# Tuning an antibody Fv against RraB

The target was the ribonuclease E inhibitor RraB from Nocardioides, possibly a single domain of it.

Target sequence: MKLLRRRRHVRTGNPVDDDLLARIQAKADLHQPRHWTHYLYVADESTARAAADEVLSDGWDLDRVEPVQGSRGWVVVAEQHDAVLSPDRVAAARRFFESLADRCRGGDYGGWQTEV

Starting Fv, numbered sequentially along each chain: VH: EVQLQESGPSLVKPSQTLSLTCSVTGDAVEKHINSWIRKFPGNKLEYMGYIDQNAKTYYHPSLKSRISITRDTSKNQYYLQLNSVTTEDTATYYCASQHLEVWGAGTTVTVSS VL: DIVLTQSPATLSVTPGDSVSLSCRASQSIGLRLHWYQQKSHESPRLLIKYARQSMSGIPSRFSGSGSGTDFTLSINSVETEDFGMYFCQQDRELPYTFGGGTKLEIK

A model of the two together, with the target as the first chain:
């Protein structure tokens, strides 16, 4: 007896990341290095500045630290320029940014993107 | 892609108000931190202030009593107003966007009687 | 205010020489140090952000290093188009400040 599988999964175990990886895979070769960007939202400027220092210390490049339009919050935008987006690397990045967000006032990991 | 152009007078008399316009093309002015910077004779740069995405402003403490930075999203412009100028305000004035990543060409303002 | 002290004030070199420009902060600014080039009659051009991150389109002969209070901009094999002013800038805290600049000139 064959079971019909109705969901597509990419092997991170996080449904949001798996769905995004699957949609990108439809358009691009994820084995090729690419620009990879992450968004961390926090409550205020001092929190953003401290989070940015930790992002840099963990080996990320920092694109910007700035106020969010239409909000009192701030965003820290981290990046890697030549990343291969394997399920393991995506899962490790999520663990890092979610852990950092949990230690930040108003912290929320807003996810990631790459250009296709 | 973002481009900036300063405009305004090149000569202002002491005690007058200096008013400059930064015209922005390539993106909406309210999507970025927009700054004014000036370079004095002798190549000293001074950060004057900003207006952010939420129209919140910051002014350098030495200028706070006489500076104003505003914007007009319908014209895609932001502005510098500096009151009660003296000859010490003679400088090249730059607008900058995307924090300090993109700069205009600068406009030289001389304050002289 | 955080004071940035650049040295030397002037570097006279022959094209092909390799040089290092120093920027020293009056207190720790972590990696929040940025380098600009300004040629005569041009706007400042961001070369390096966050001490070591080269901007897109910047020649590979430019590199940045340092953290905390001591920062260096290195130019390997200076080319004729590299002559001009170089400024460091910090955005760790307001007011944001610039160094006094280093003039790179032909010997």
């Amino acid at each position: 007896m064959k079971l019909l599988r109705r969901r597509r999964h990419v092997r991170t175990g996080n449904p949001v990341d798996d769905d995004l990886l699957a949609r990108i895979q439809a358009k691009a070769d994820l084995h090729q290095p690419r620009h990879w960007t992450h968004y961390l939202y926090v409550a205020d400027e001092s929190t953003a500045r401290a989070a940015a220092d930790e992002v840099l210390s963990d080996g990320w490049d920092l694109d910007r630290v700035e106020p969010v339009q239409g909000s009192r919050g701030w965003v820290v935008v981290a990046e890697q320029h030549d990343a291969v987006l394997s399920p393991d690397r995506v899962a490790a990045a999520r663990r890092f940014f979610e852990s950092l967000a949990d230690r930040c006032r108003g912290g929320d990991y807003g996810g990631w993107q790459t250009e296709v | 892609e973002v481009q900036l152009q300063e405009s305004g007078p090149s000569l202002v008399k002491p005690s007058q108000t200096l008013s400059l316009t930064c015209s922005v093309t390539g993106d909406a002015v309210e999507k970025h931190i927009n700054s004014w910077i000036r370079k004095f004779p002798g190549n000293k740069l001074e950060y004057m202030g900003y207006i952010d995405q939420n129209a919140k402003t910051y002014y350098h403490p030495s200028l706070k009593s006489r500076i104003s930075i505003t914007r007009d999203t319908s014209k895609n412009q932001y502005y510098l107003q500096l009151n009660s100028v003296t000859t010490e305000d003679t400088a090249t004035y730059y607008c900058a966007s995307q924090h300090l990543e993109v700069w205009g060409a600068g406009t030289t303002v001389t304050v002289s009687s | 205010d955080i004071v940035l002290t650049q040295s030397p004030a002037t570097l006279s070199v022959t094209p092909g020489d390799s040089v290092s420009l120093s920027c020293r902060a009056s207190q720790s600014i972590g990696l929040r140090l940025h380098w600009y080039q300004q040629k005569s009659h041009e706007s400042p051009r961001l070369l390096i952000k966050y001490a070591r991150q080269s901007m897109s389109g910047i020649p590979s002969r430019f590199s940045g290093s340092g953290s905390g209070t001591d920062f260096t901009l290195s130019i390997n094999s200076v080319e004729t188009e590299d002559f001009g002013m170089y400024f460091c800038q910090q955005d760790r805290e307001l007011p944001y400040t610039f160094g006094g600049g280093t003039k790179l000139e032909i010997k």

Every structure and every verdict on binding here came from a computed prediction of the interface, with nothing measured.

## The target's loop and hydrophobic patch

The first variant carried heavy-chain E30D in CDR-H1, where the glutamate only grazed Q69 in a target loop. The predicted call was better, and this variant became the current lead. The aspartate hydrogen-bonded to Q69 through both its backbone and its side chain, while heavy-chain N54 stopped packing against that residue. The shorter side chain may have sat more comfortably in this design, though the new bonds were not necessarily the cause.

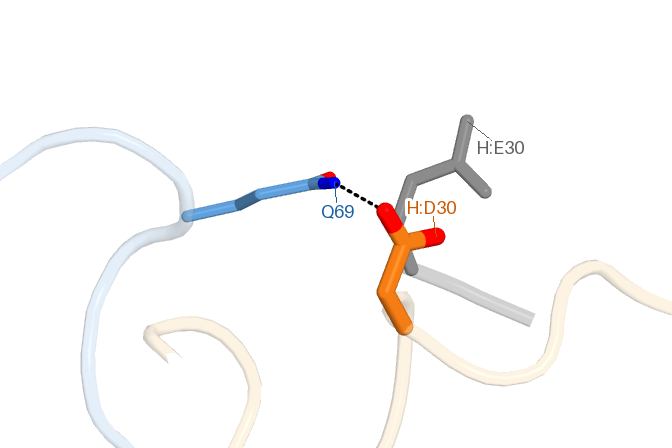
Heavy-chain E30D beside target Q69, with the old side chain in gray, the new one in orange and target residues in blue. Here and below, any dashes link polar atoms that lie close in one sampled model; the text goes by what most predictions agree on, which may be fewer bonds.

Heavy-chain N54S changed a CDR-H2 asparagine that hydrogen-bonded to the backbone of target V68, G70 and S71. The variant's predicted binding fell far short of the current lead's. No reliable pose emerged. An asparagine amide can donate and accept hydrogen bonds in several directions, and serine's short hydroxyl probably could not span the same stretch of loop.

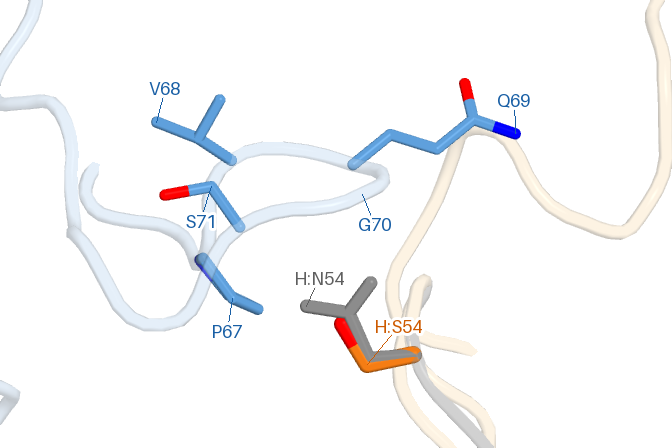
Heavy-chain N54S, overlaid on the earlier design's pose, with target P67 through S71.

Light-chain Y50L replaced a CDR-L2 tyrosine resting on L56 of the target's helix and L62 of its strand. The modelled grip was far looser than before. The complex could not be placed with confidence, suggesting that this patch needed the shape of the flat ring as well as hydrophobic character.

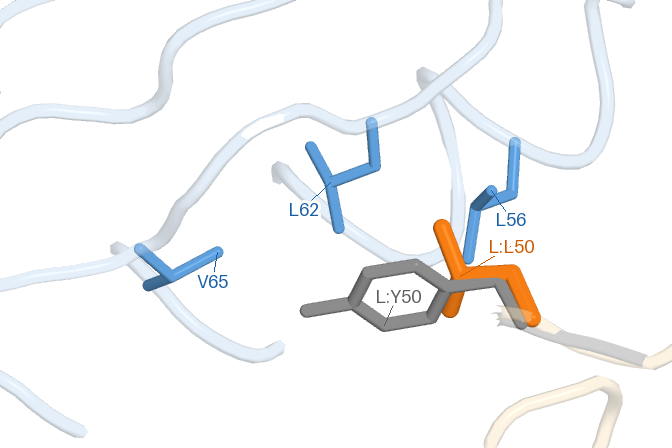
Light-chain Y50L, overlaid on the earlier design's pose, with target L56, L62 and V65.

Heavy-chain D30R exchanged the aspartate bonded to target Q69 for an arginine. The computed call was far worse. The model found no convincing arrangement, so the added bulk, the reversed charge or both may have been to blame.

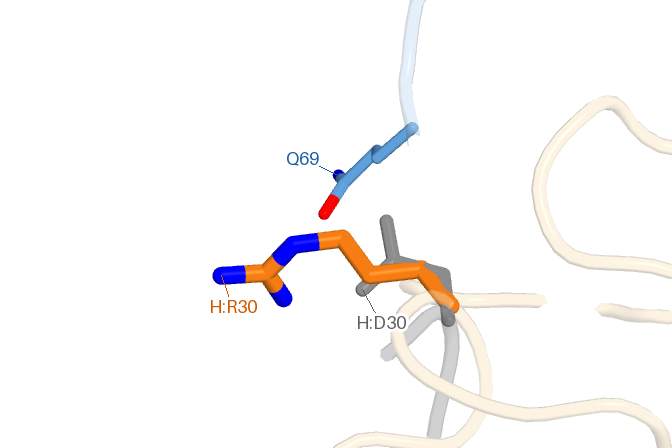
Heavy-chain D30R near target Q69.

## Along the helix, the strand and their margins

Light-chain R92K altered a CDR-L3 arginine that, in the current lead, only brushed R49 and D53 on the target's helix. The variant was predicted to outperform the current lead, and it took over that role. The lysine formed a salt bridge with D53, and its backbone hydrogen-bonded to R49. With the charge unchanged, the likely advantage was a smaller, more easily positioned tip.

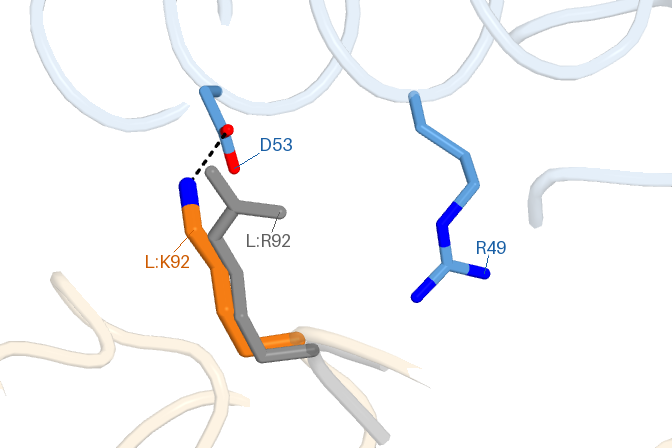
Light-chain R92K with target R49 and D53.

Heavy-chain Q53S shortened a CDR-H2 glutamine that hydrogen-bonded to target E66 and packed against P67 and Q69. The predicted grip was looser than before. Serine kept only the Q69 contact, apparently lacking the reach to link strand and loop. Elsewhere, heavy-chain Y50 gained a hydrogen bond to target E45, and heavy-chain E101 no longer sat near the like-charged target D63, but these shifts did not make up the loss.

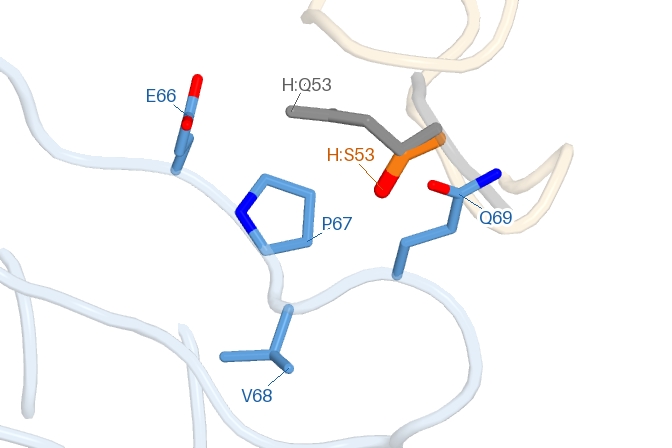
Heavy-chain Q53S with target E66, P67, V68 and Q69.

Light-chain Y50S put a small polar residue in place of the ring covering target L56 and L62. The predicted call was worse. Serine touched L56 alone. Light-chain K49 traded its salt bridge with target D63 for a hydrogen bond to the L62 backbone, light-chain Y96 packed against target R49, and heavy-chain E101 moved away from D63. The setback was milder than with leucine, perhaps because a small residue left the patch partly bare without forcing an awkward shape onto it.

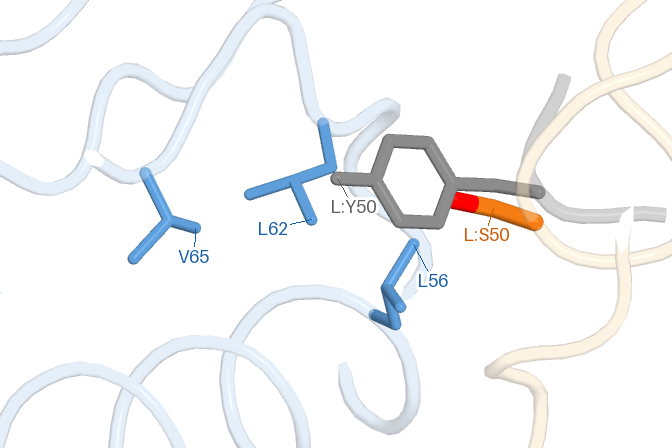
Light-chain Y50S with target L56, L62 and V65.

Light-chain L94K changed a CDR-L3 leucine that had no consistent contact with the target. In the prediction, the variant underperformed the current lead by a wide margin. Its pose was uncertain, and the contacts did not explain why. The leucine may have supported the conformation of its own loop.

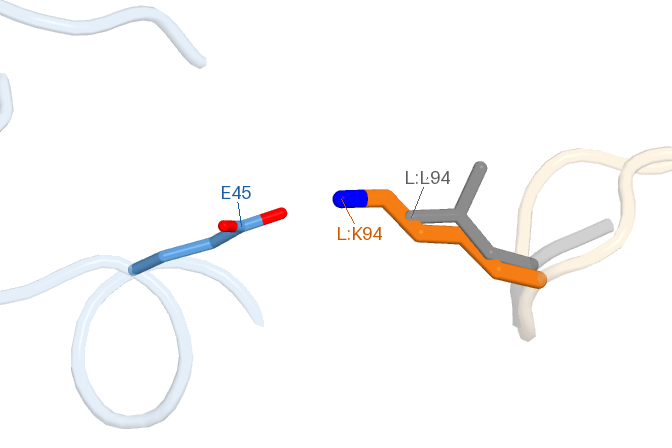
Light-chain L94K, overlaid on the earlier design's pose, with target E45.

Heavy-chain N54H placed a ring where asparagine bonded to the backbone of target V68, G70 and S71 and, in this lead, packed against Q69. The computed grip was far looser than before. Histidine kept the bonds to V68 and S71 and packed against P67, S71 and R72, but lost G70 and Q69. Heavy-chain D30 also lost its backbone bond to Q69, and heavy-chain Q53 its packing there. Farther off, light-chain K49 gained a bond to the target L62 backbone, and heavy-chain E101 left target D63. With both a smaller and a larger residue faring poorly, the loop seemed to require asparagine's particular geometry.

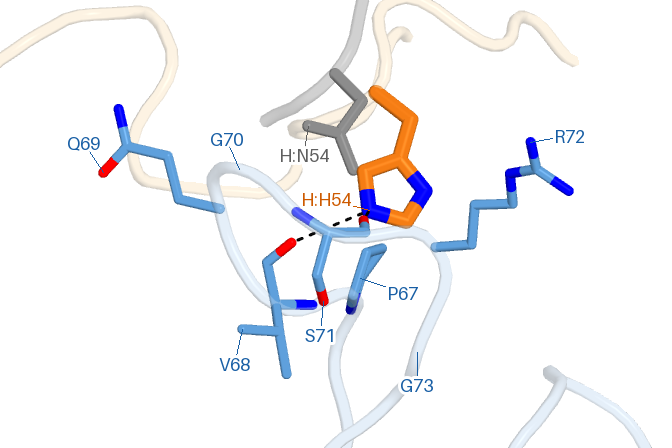
Heavy-chain N54H with target P67 through G73.

Light-chain Y50I substituted isoleucine for the tyrosine lying across target L56 and L62. The modelled call was far worse. As with leucine, no dependable pose was found. Branched aliphatic side chains appeared to be poorer substitutes for the ring than even serine.

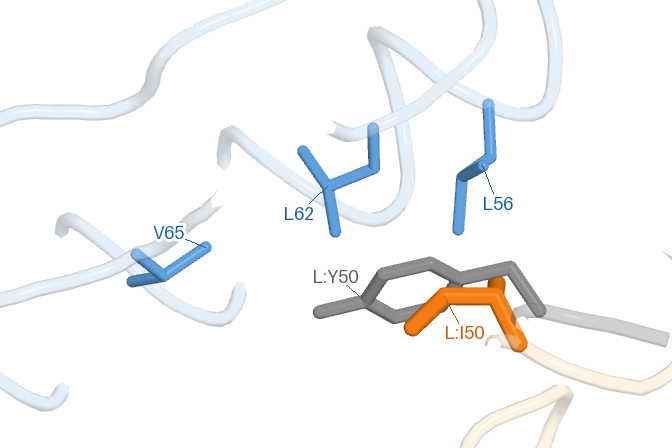
Light-chain Y50I with target L56, L62 and V65.

Light-chain R52N replaced a CDR-L2 arginine that formed a salt bridge with D61 on the target's strand. The variant's predicted binding underperformed the current lead's. Asparagine made no lasting contact, probably because it had neither the length nor the charge to engage D61.

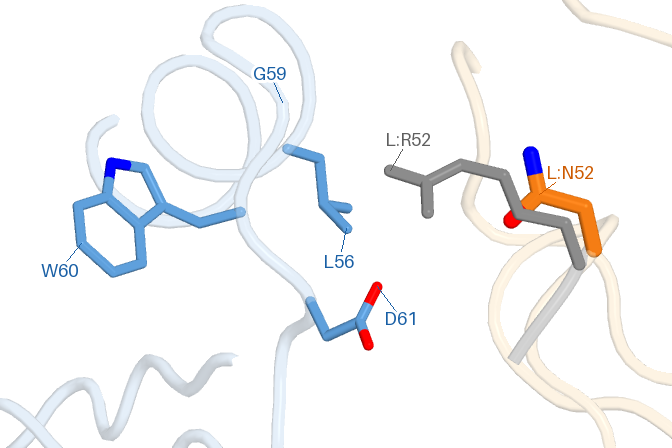
Light-chain R52N with target L56, G59, W60 and D61.

## Around target R49 and Q69

Light-chain R32W changed a CDR-L1 arginine that formed a salt bridge with target D53 and hydrogen-bonded to the R49 backbone, while lying close to R49's positive charge. The predicted grip was far tighter than before, and this variant became the current lead. Tryptophan packed against R49, A52 and V65 and hydrogen-bonded to D53. Its broad indole ring likely filled space between helix and strand and relieved the repulsion while keeping a polar link to D53.

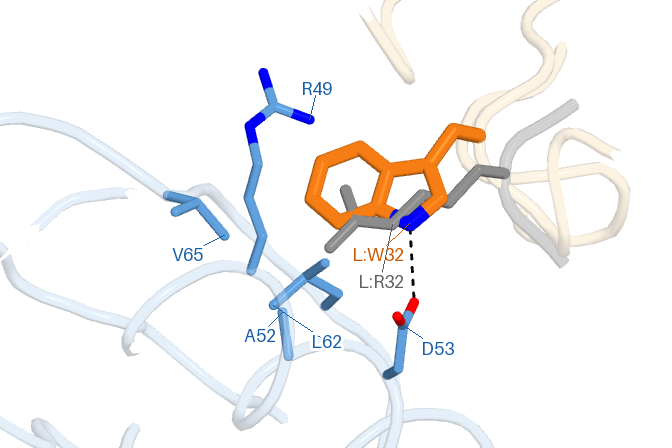
Light-chain R32W with target R49, A52, D53, L62 and V65.

Heavy-chain D30E restored the original glutamate in place of the aspartate hydrogen-bonded to target Q69. The computed call was no real difference, so the current lead stayed. Glutamate again barely reached Q69. Aspartate's earlier advantage thus seemed to depend on the rest of the design, and may have mattered less once other contacts had improved.

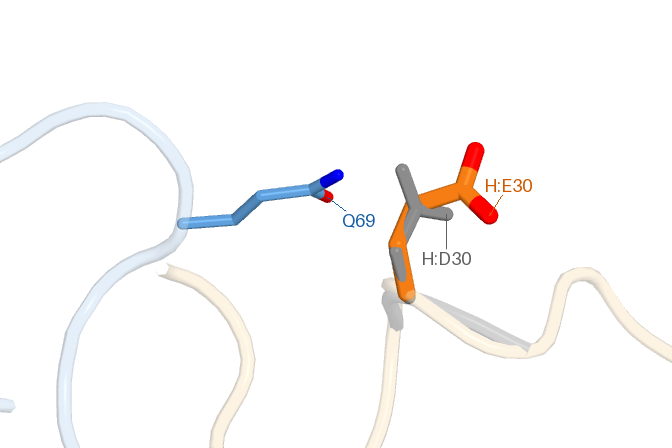
Heavy-chain D30E near target Q69.

Light-chain Y96R replaced a CDR-L3 tyrosine that hydrogen-bonded to target R49. The variant's predicted binding roughly paralleled the current lead's, and the mutation was not kept. The arginine brought a like charge close to R49, but light-chain D91 gained a salt bridge with that same residue, which may have offset the cost.

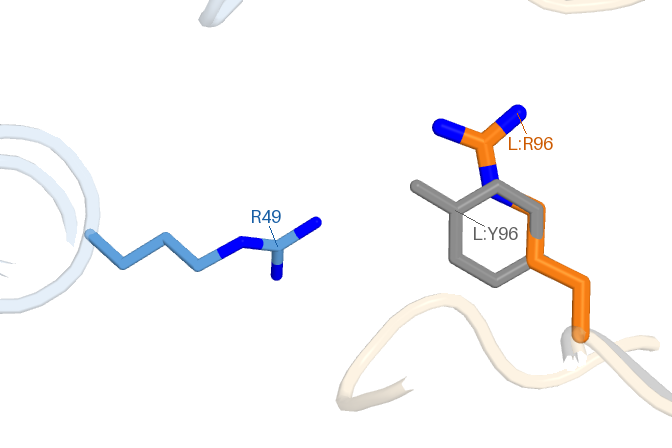
Light-chain Y96R near target R49.

Heavy-chain D30N swapped the aspartate bonded to target Q69 for its neutral amide. The modelled grip was about as tight as before, leaving the current lead in place. Asparagine kept only the bond made through its backbone, suggesting that negative charge was dispensable here.

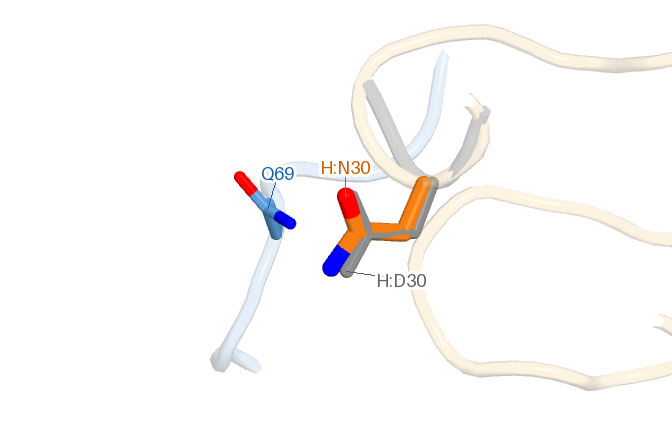
Heavy-chain D30N near target Q69.

## What the predictions favor

The best design combined heavy-chain E30D with light-chain R92K and R32W. It was predicted to bind far better than the starting Fv, with a confidently modelled interface.

Final Fv: VH: EVQLQESGPSLVKPSQTLSLTCSVTGDAVDKHINSWIRKFPGNKLEYMGYIDQNAKTYYHPSLKSRISITRDTSKNQYYLQLNSVTTEDTATYYCASQHLEVWGAGTTVTVSS VL: DIVLTQSPATLSVTPGDSVSLSCRASQSIGLWLHWYQQKSHESPRLLIKYARQSMSGIPSRFSGSGSGTDFTLSINSVETEDFGMYFCQQDKELPYTFGGGTKLEIK

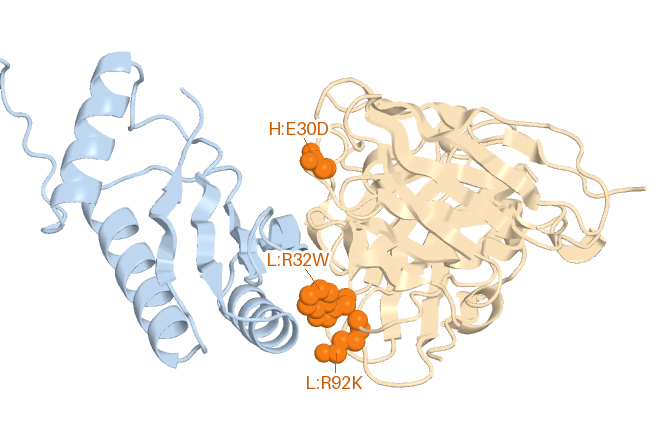
The whole final complex, with the target in pale blue, the binder in pale orange and the side chains that differ from the start as orange spheres.

On the target's helix, the predictions favored a large aromatic residue at light-chain 32, covering R49, A52 and nearby V65, and a lysine at light-chain 92 to pair with D53. The L56 and L62 patch preferred tyrosine at light-chain 50. The acidic strand suited positive partners: light-chain K49 paired with D63, and arginine did better than asparagine at light-chain 52, although its bridge to D61 was not a steady feature of the final model.

From target E66 through S71, the predictions favored well-placed amides, with glutamine at heavy-chain 53 and asparagine at heavy-chain 54. There was more freedom at heavy-chain 30, where aspartate, glutamate and asparagine were comparable in the final background, and at light-chain 96, where arginine matched tyrosine.

The changes to avoid were leucine, isoleucine or serine at light-chain 50, serine at heavy-chain 53, serine or histidine at heavy-chain 54, arginine at heavy-chain 30, and lysine at light-chain 94, even though the leucine there made no steady contact with the target.